The target was the Cyclic-phosphate processing Receiver domain-containing protein from Mycobacteriales.

Target sequence: MAPDVVGNRLKFSGRSAPVPVLSPPMKLFVDDLRDPPDTTWTVVRTSAEALEILRSGVLVTDLSLDHDLGGDDTSRPVVLYLAEYGGWPAIVRVHSANPVGIEWLTGMVERYGPGVSR

Starting nanobody, numbered sequentially along the chain: QVQLVESGGGLVQPGGSLRLSCAASGFTISGYNLAWFRQAPGKEREGVSWLLRNNGFTTYVDSVKDRFTISRHNANNTVYLQMNMLKPEDTAIYYCAATKTNILRLSADEYDYWGQGTQVTVSS

Predicted starting complex, target first:
Amino acid sequence: MAPDVVGNRLKFSGRSAPVPVLSPPMKLFVDDLRDPPDTTWTVVRTSAEALEILRSGVLVTDLSLDHDLGGDDTSRPVVLYLAEYGGWPAIVRVHSANPVGIEWLTGMVERYGPGVSR
Amino acid sequence: QVQLVESGGGLVQPGGSLRLSCAASGFTISGYNLAWFRQAPGKEREGVSWLLRNNGFTTYVDSVKDRFTISRHNANNTVYLQMNMLKPEDTAIYYCAATKTNILRLSADEYDYWGQGTQVTVSS
């Protein structure tokens, strides 16, 4: 049975769980156009939306990054945020088709994060 | 078949509170991403609050943050919007919506199911 939700709090039979420690973990797919490989992923279409989730304190266990997010937007601010403040998801993937973007993202994740997963 | 029915709208003074209800039938709300939208006269329908089915994550448009709270109550298959510190600019028809698509802050044209709307008027 799925729990009730009040704001960002989960409630199990009258008990509430503090956010973010007890929130279900999230798999975050950052891509302006493509859909993730399955429905277990939460999709954000912009760097601002990705940052909203990361700043919220929700536990993100998997992060999959496209580089180009439409217009002038890229996922670089997401990686810069994580490099500065930490809190890297344990599993980081890059799924971009842009070779320059792949090189930049991968370099940052290898240098400051957990390395890129395959 | 699938139906969403909003209620709880009305006339309220600035600073007041209202609680909107959206009762669902024909499906179980915990399996859906849920949202509240609003449409003021002469304006496009805009998203107000979103609740993701996978982890219960909620988000809000900036203008209502810390004043509005979305909630899901599975036992009565109902989603709520608690609206506090209401302002005249909150005046609109409020709609609830549901979809299986798991994208944060999904736009109105991507929701599958809609309620009929309930009028909220904030006036002195």

All structures and shifts in binding described here came from computation, and none was measured.

In our computational screen, the mutant carrying Arg53Ile and Asn55Gln, both in CDR2, was predicted to strengthen binding over the starting design. Asn55 had rested against target Pro24. The longer Gln55 reached target Val58 and Leu59, hydrogen-bonding to the Leu59 backbone, while its own backbone bonded to target Ser23. Position 53 traded a glancing contact with target Thr39 for one with Ser23, and some contacts with the target's N-terminus disappeared. Glutamine's reach may have helped, but neither change was tested alone. This mutant became the reference.

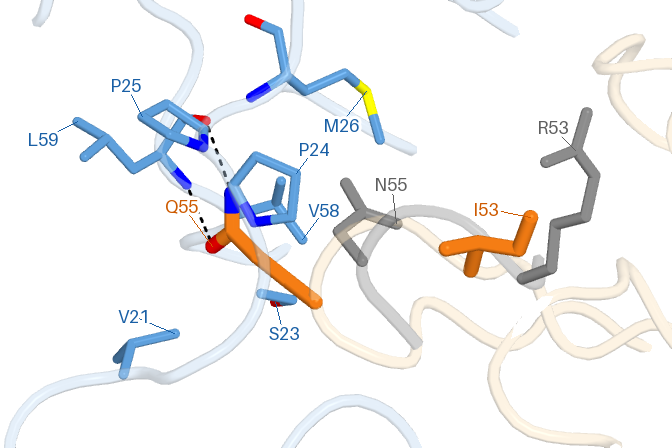
Arg53Ile and Asn55Gln near target Ser23, Pro24, Val58 and Leu59, with old side chains gray, new ones orange and target residues blue. Each close-up shows one of several predicted models, with close polar atoms joined by dashes; some don't hold up in repeat predictions, and the text doesn't count them.

The mutant with Thr58Arg in CDR2 and Asn102Pro and Arg105Tyr in CDR3 was a drop, predicted to bind far worse than the reference. No reliable complex emerged. Thr58 had touched target Gly7, Arg105 had formed a salt bridge with target Glu52, and Asn102 had hydrogen-bonded to target Thr42 and the backbones of Trp41 and Val43. Proline lacks a backbone NH and tyrosine a positive charge, so either could have undone the CDR3 contacts.

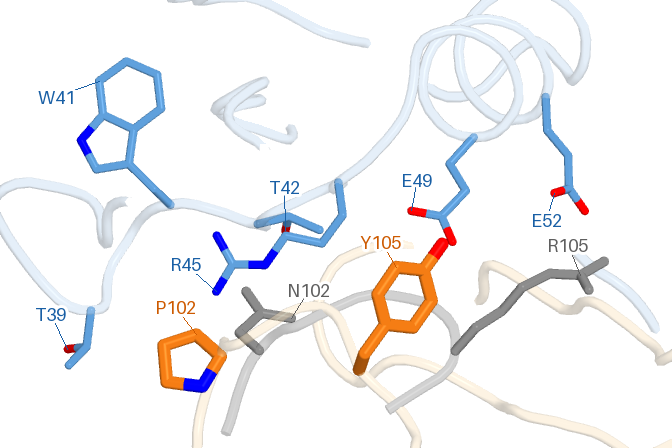
Arg105Tyr and Asn102Pro, overlaid on the reference pose, near target Trp41, Thr42 and Glu52.

The short version for Ile53Val, Phe57Ile and Thr58Met, all in CDR2: likely much worse binding. The model could not place this mutant with confidence. Ile53 had only grazed target Ser23 and Thr58 had met target Gly7, whereas Phe57 had lain across target Glu52, Ile53, Ser56 and Val58. Losing that broad ring was a plausible cause, though not an isolated one.

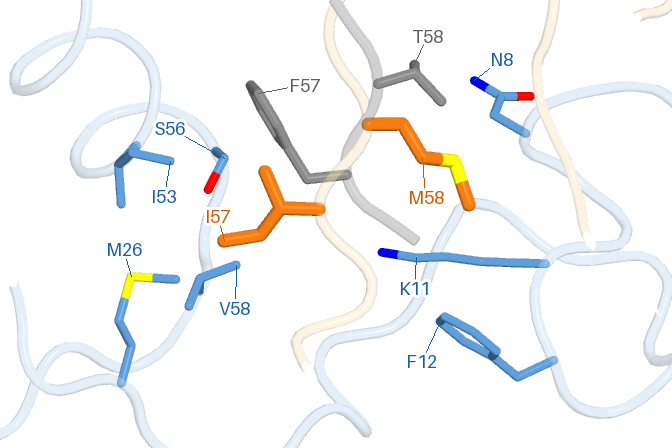
Phe57Ile and Thr58Met with target Asn8, Met26, Ile53, Ser56 and Val58.

Bottom line on Gly56Leu in CDR2 with Asn102Met and Leu104Tyr in CDR3: much poorer predicted binding. Again there was no dependable pose. Gly56 had only brushed the target's N-terminal stretch. Leu104 had paired its backbone with target Val43 and nestled among Val44, Glu49 and Ile53, between a strand and a helix. Tyrosine may have been too bulky there, and methionine could not reproduce the side-chain hydrogen bonds of Asn102.

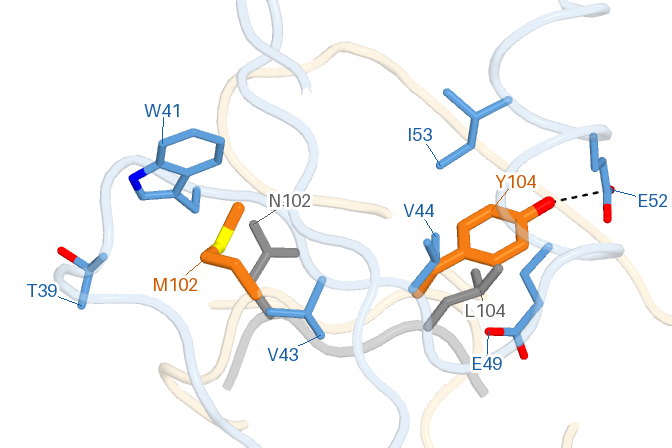
Leu104Tyr and Asn102Met near target Trp41, Val43, Val44, Glu49 and Ile53.

Our screen predicted that Leu52Asp in CDR2 with Leu104Asp in CDR3 would greatly weaken binding. It found no convincing arrangement. Leu52 had made only slight contact with target Thr42, but Leu104 had sat against the nonpolar target Val44 and Ile53. An aspartate there would bring negative charge onto a hydrophobic patch beside target Glu49, which probably suited neither.

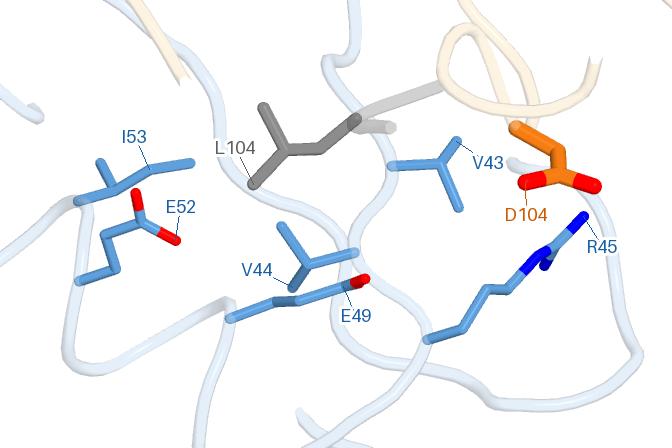
Leu104Asp, overlaid on the reference pose, among target Val44, Glu49, Glu52 and Ile53.

The Asn54Ala mutant, changed in CDR2, was a keeper, predicted to bind far better. Asn54 had pressed on target Met26, while alanine merely skimmed target Ser23 and Pro24. Elsewhere, binder Arg105 gained packing against target Glu49. The gain belonged to this single change, even though the new residue touched less. Removing a polar group from beside a nonpolar methionine may have let the binder settle more comfortably. This mutant became the reference.

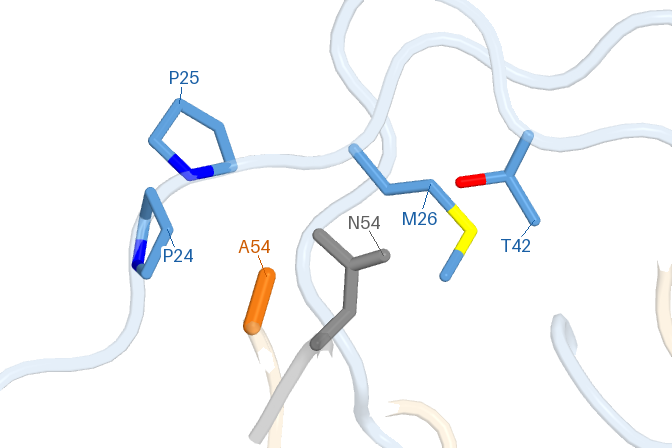
Asn54Ala beside target Pro24, Pro25, Met26 and Thr42.

The short version for Ala54Ser and Gln55Gly in CDR2: likely worse binding. Ser54 met target Met26 and hydrogen-bonded to Thr42. In the reference, Gln55 had bonded to the backbone of target Pro24 and packed against Met26 and Val58, but glycine offered only a backbone bond to Pro24. Binder Arg105 also lost its packing on target Glu49. The new serine bond apparently did not repay these losses.

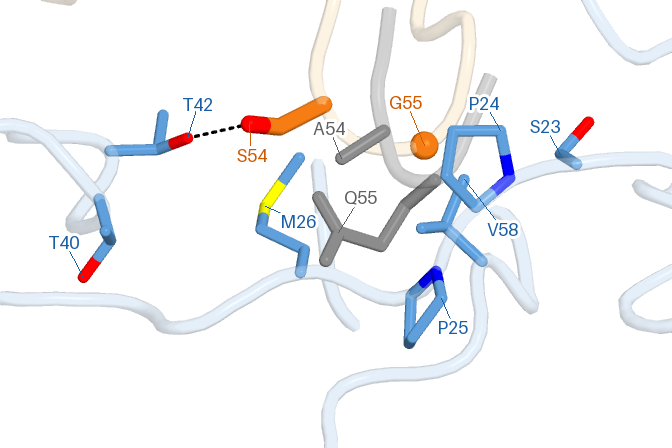
Gln55Gly and Ala54Ser near target Pro24, Met26, Thr42 and Val58.

Bottom line on Phe57Arg in CDR2 with Asn102Ala and Ile103Tyr in CDR3: much poorer binding in the model. No trustworthy pose remained. Arginine replaced the ring that had covered the target helix at Glu52, Ile53 and Ser56, and alanine removed the amide that had bonded to target Trp41 and Thr42. Tyrosine added bulk where Ile103 had met target Val43 and Arg45. Any of these could have contributed.

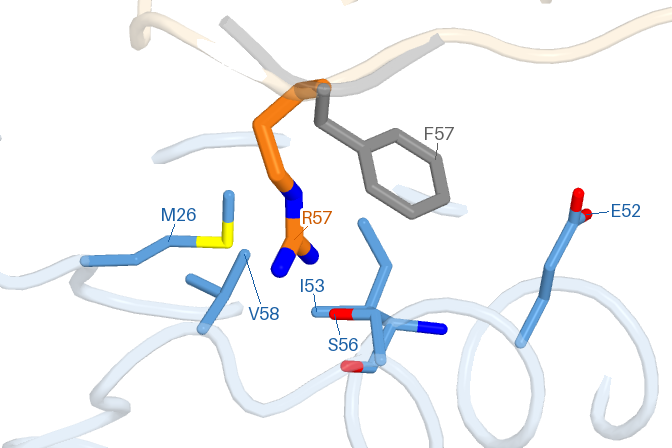
Phe57Arg, overlaid on the reference pose, near target Glu52, Ile53, Ser56 and Val58.

In the screen, Ala54Ile in CDR2 was predicted to weaken binding severely. This change alone left the model unable to settle on a complex. Alanine had sat lightly beside target Ser23 and Pro24, and the branched isoleucine probably did not fit. Being nonpolar was evidently not enough at this position.

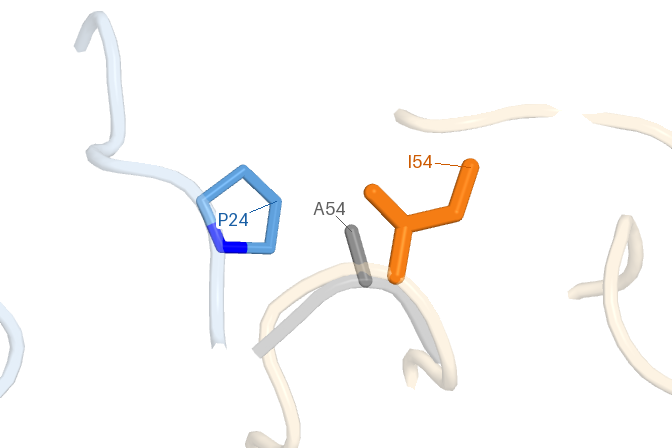
Ala54Ile, overlaid on the reference pose, beside target Pro24.

The mutant with Leu52Met and Gly56Asn in CDR2 and Glu110Lys in CDR3 was a keeper, expected to bind better. Leu52 had lightly touched target Met26, Thr42 and Ile53, and methionine retained only the faint Thr42 contact. Positions 56 and 110 had no persistent contact with the target before or after. The contacts did not explain the gain, and no single change could be credited. All three were carried into the new reference.

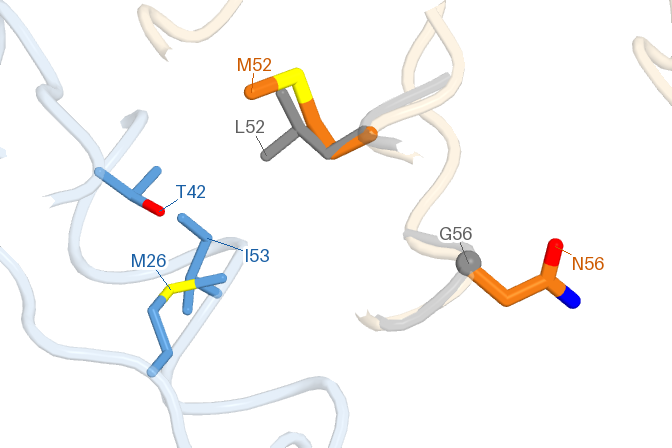
Gly56Asn and Leu52Met with target Met26, Thr42 and Ile53.

The short version for Asn102Tyr and Leu104Trp in CDR3: likely much worse binding. The mutant could not be positioned reliably. Both original residues had held the backbone of target Val43, with Asn102 also bonding to Trp41 and Thr42, and Leu104 fitting against Val44, Glu49 and Ile53. Large rings may have crowded the loop away from this target strand.

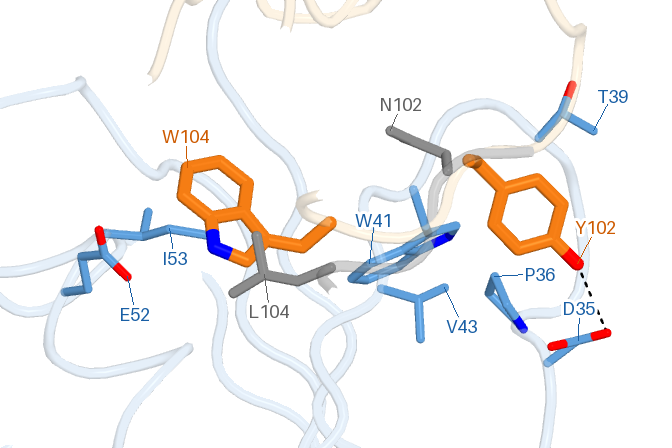
Asn102Tyr and Leu104Trp near target Trp41, Val43, Glu52 and Ile53.

Bottom line on Phe57Tyr in CDR2 with Ile103Phe in CDR3: much poorer computed binding. Tyr57 added a hydrogen bond to target Glu52 and stayed against Glu52, Ile53 and Val58, but no longer covered Ser56. Phe103 kept target Val43 and also reached Arg45. Meanwhile, binder Asn102 exchanged its bond to target Thr42 for one to the Thr39 backbone, and Arg105 lost its packing on target Glu49. The added contacts seemed to come at the expense of the existing CDR3 fit.

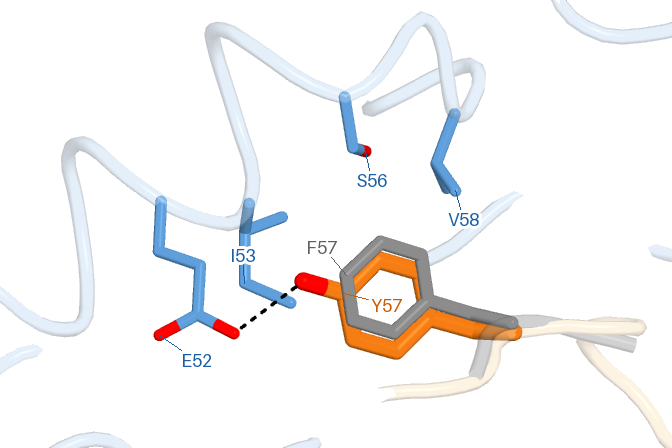
Phe57Tyr, with the reference overlaid on the mutant's pose, near target Glu52, Ile53, Ser56 and Val58.

Our screen predicted that Ile103Trp in CDR3 would weaken binding. Isoleucine had rested on target Val43. Tryptophan covered Arg45 as well, but the binder shifted. In CDR2, Ile53 moved onto target Pro24 and Ala54 onto target Met26, while Gln55 gained a backbone bond to Pro24 and lost its packing on Met26. The large ring apparently disturbed the seating of the other loop.

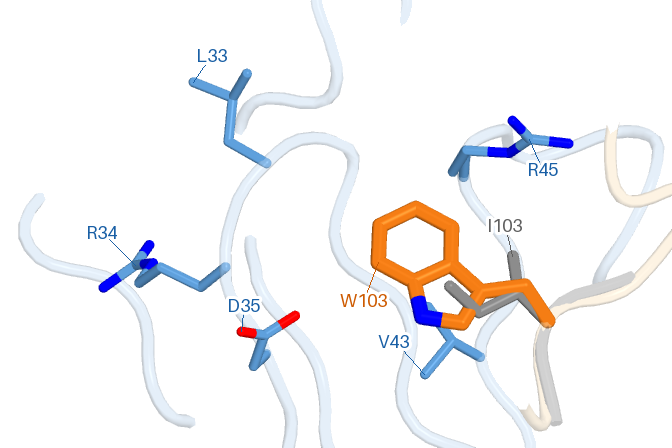
Ile103Trp near target Arg34, Asp35, Val43 and Arg45.

The Ala54Asp mutant in CDR2 was a drop, predicted to bind far worse. Where alanine had skimmed target Ser23 and Pro24, aspartate pressed on Met26 and hydrogen-bonded to Thr42, much as serine had. Binder Asn56 and framework Arg72 picked up contacts with target Val5, but Phe57 lost target Val58 and Arg105 lost its packing on target Glu49. Placing a charge against methionine probably cost more than the bond returned. Taken with asparagine, serine and isoleucine, this suggested that position 54 needed to be both small and nonpolar.

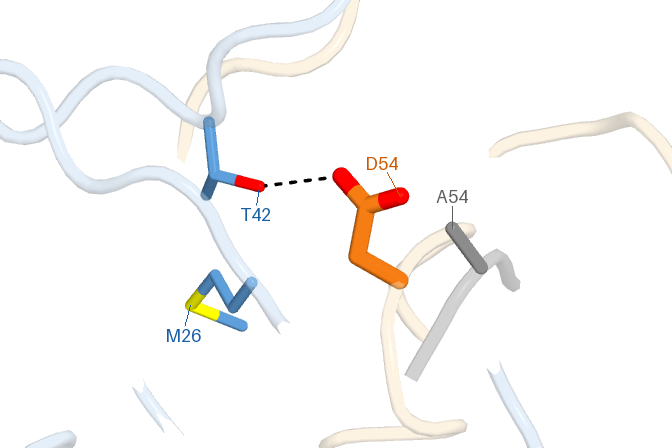
Ala54Asp, with the reference overlaid on the mutant's pose, beside target Met26 and Thr42.

The short version for Gln55Val in CDR2 with Leu104Arg in CDR3: likely much worse binding. No credible complex was found. Valine lacked the length and the amide with which Gln55 had contacted target Ser23, Met26, Val58 and the Pro24 backbone. Arginine put a long, charged chain where Leu104 had met target Val44 and Ile53, and nearby Glu49 apparently did not rescue the mutant.

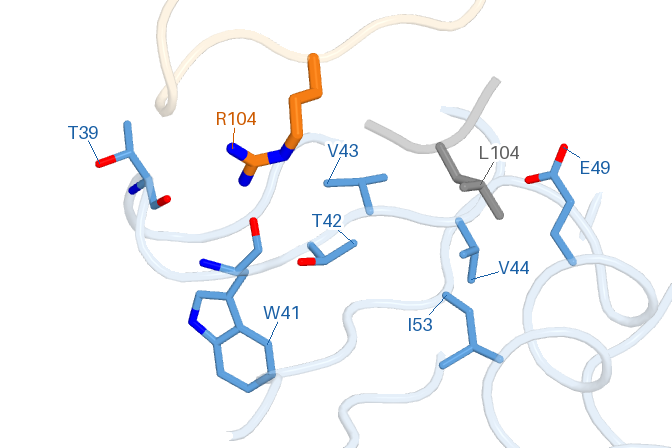
Leu104Arg, overlaid on the reference pose, near target Val43, Val44, Glu49 and Ile53.

The best design overall carried Leu52Met, Arg53Ile, Asn54Ala, Asn55Gln, Gly56Asn and Glu110Lys. It was predicted to bind far better than the starting nanobody, with a confidently modelled interface.

Final sequence: QVQLVESGGGLVQPGGSLRLSCAASGFTISGYNLAWFRQAPGKEREGVSWLMIAQNFTTYVDSVKDRFTISRHNANNTVYLQMNMLKPEDTAIYYCAATKTNILRLSADKYDYWGQGTQVTVSS

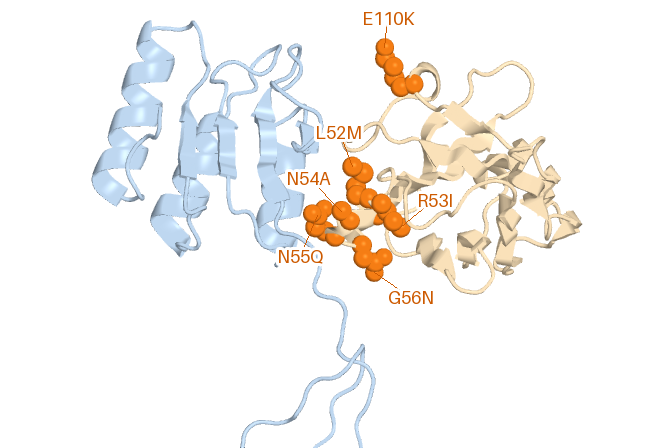
The final complex, with the target pale blue, the binder pale orange and side chains that differ from the start as orange spheres.

The predictions favored a binder whose CDR3 paired with the target strand at Val43 through the backbones of positions 102 and 104. They favored a compact hydrogen-bonding asparagine at 102 for target Trp41 and Thr42, a modest aliphatic isoleucine at 103 over target Val43, and leucine at 104 against target Val44, Glu49 and Ile53. Arg105 supplied positive charge for target Glu52 and packed on Glu49. In CDR2, they favored alanine at 54, a long polar glutamine at 55 reaching target Pro24, Met26 and Val58, and phenylalanine at 57 over the target helix. Thr59, never varied, hydrogen-bonded to target Glu52.

The predictions argued against larger or polar side chains at 54, aromatic rings at 103, and charge or extra bulk at 104. Only positions 54 and 103 were changed alone, so the other preferences rested on combined mutants and their contacts. An added hydrogen bond or wider contact did not improve predicted binding when it came with a disturbed fit elsewhere in the two loops.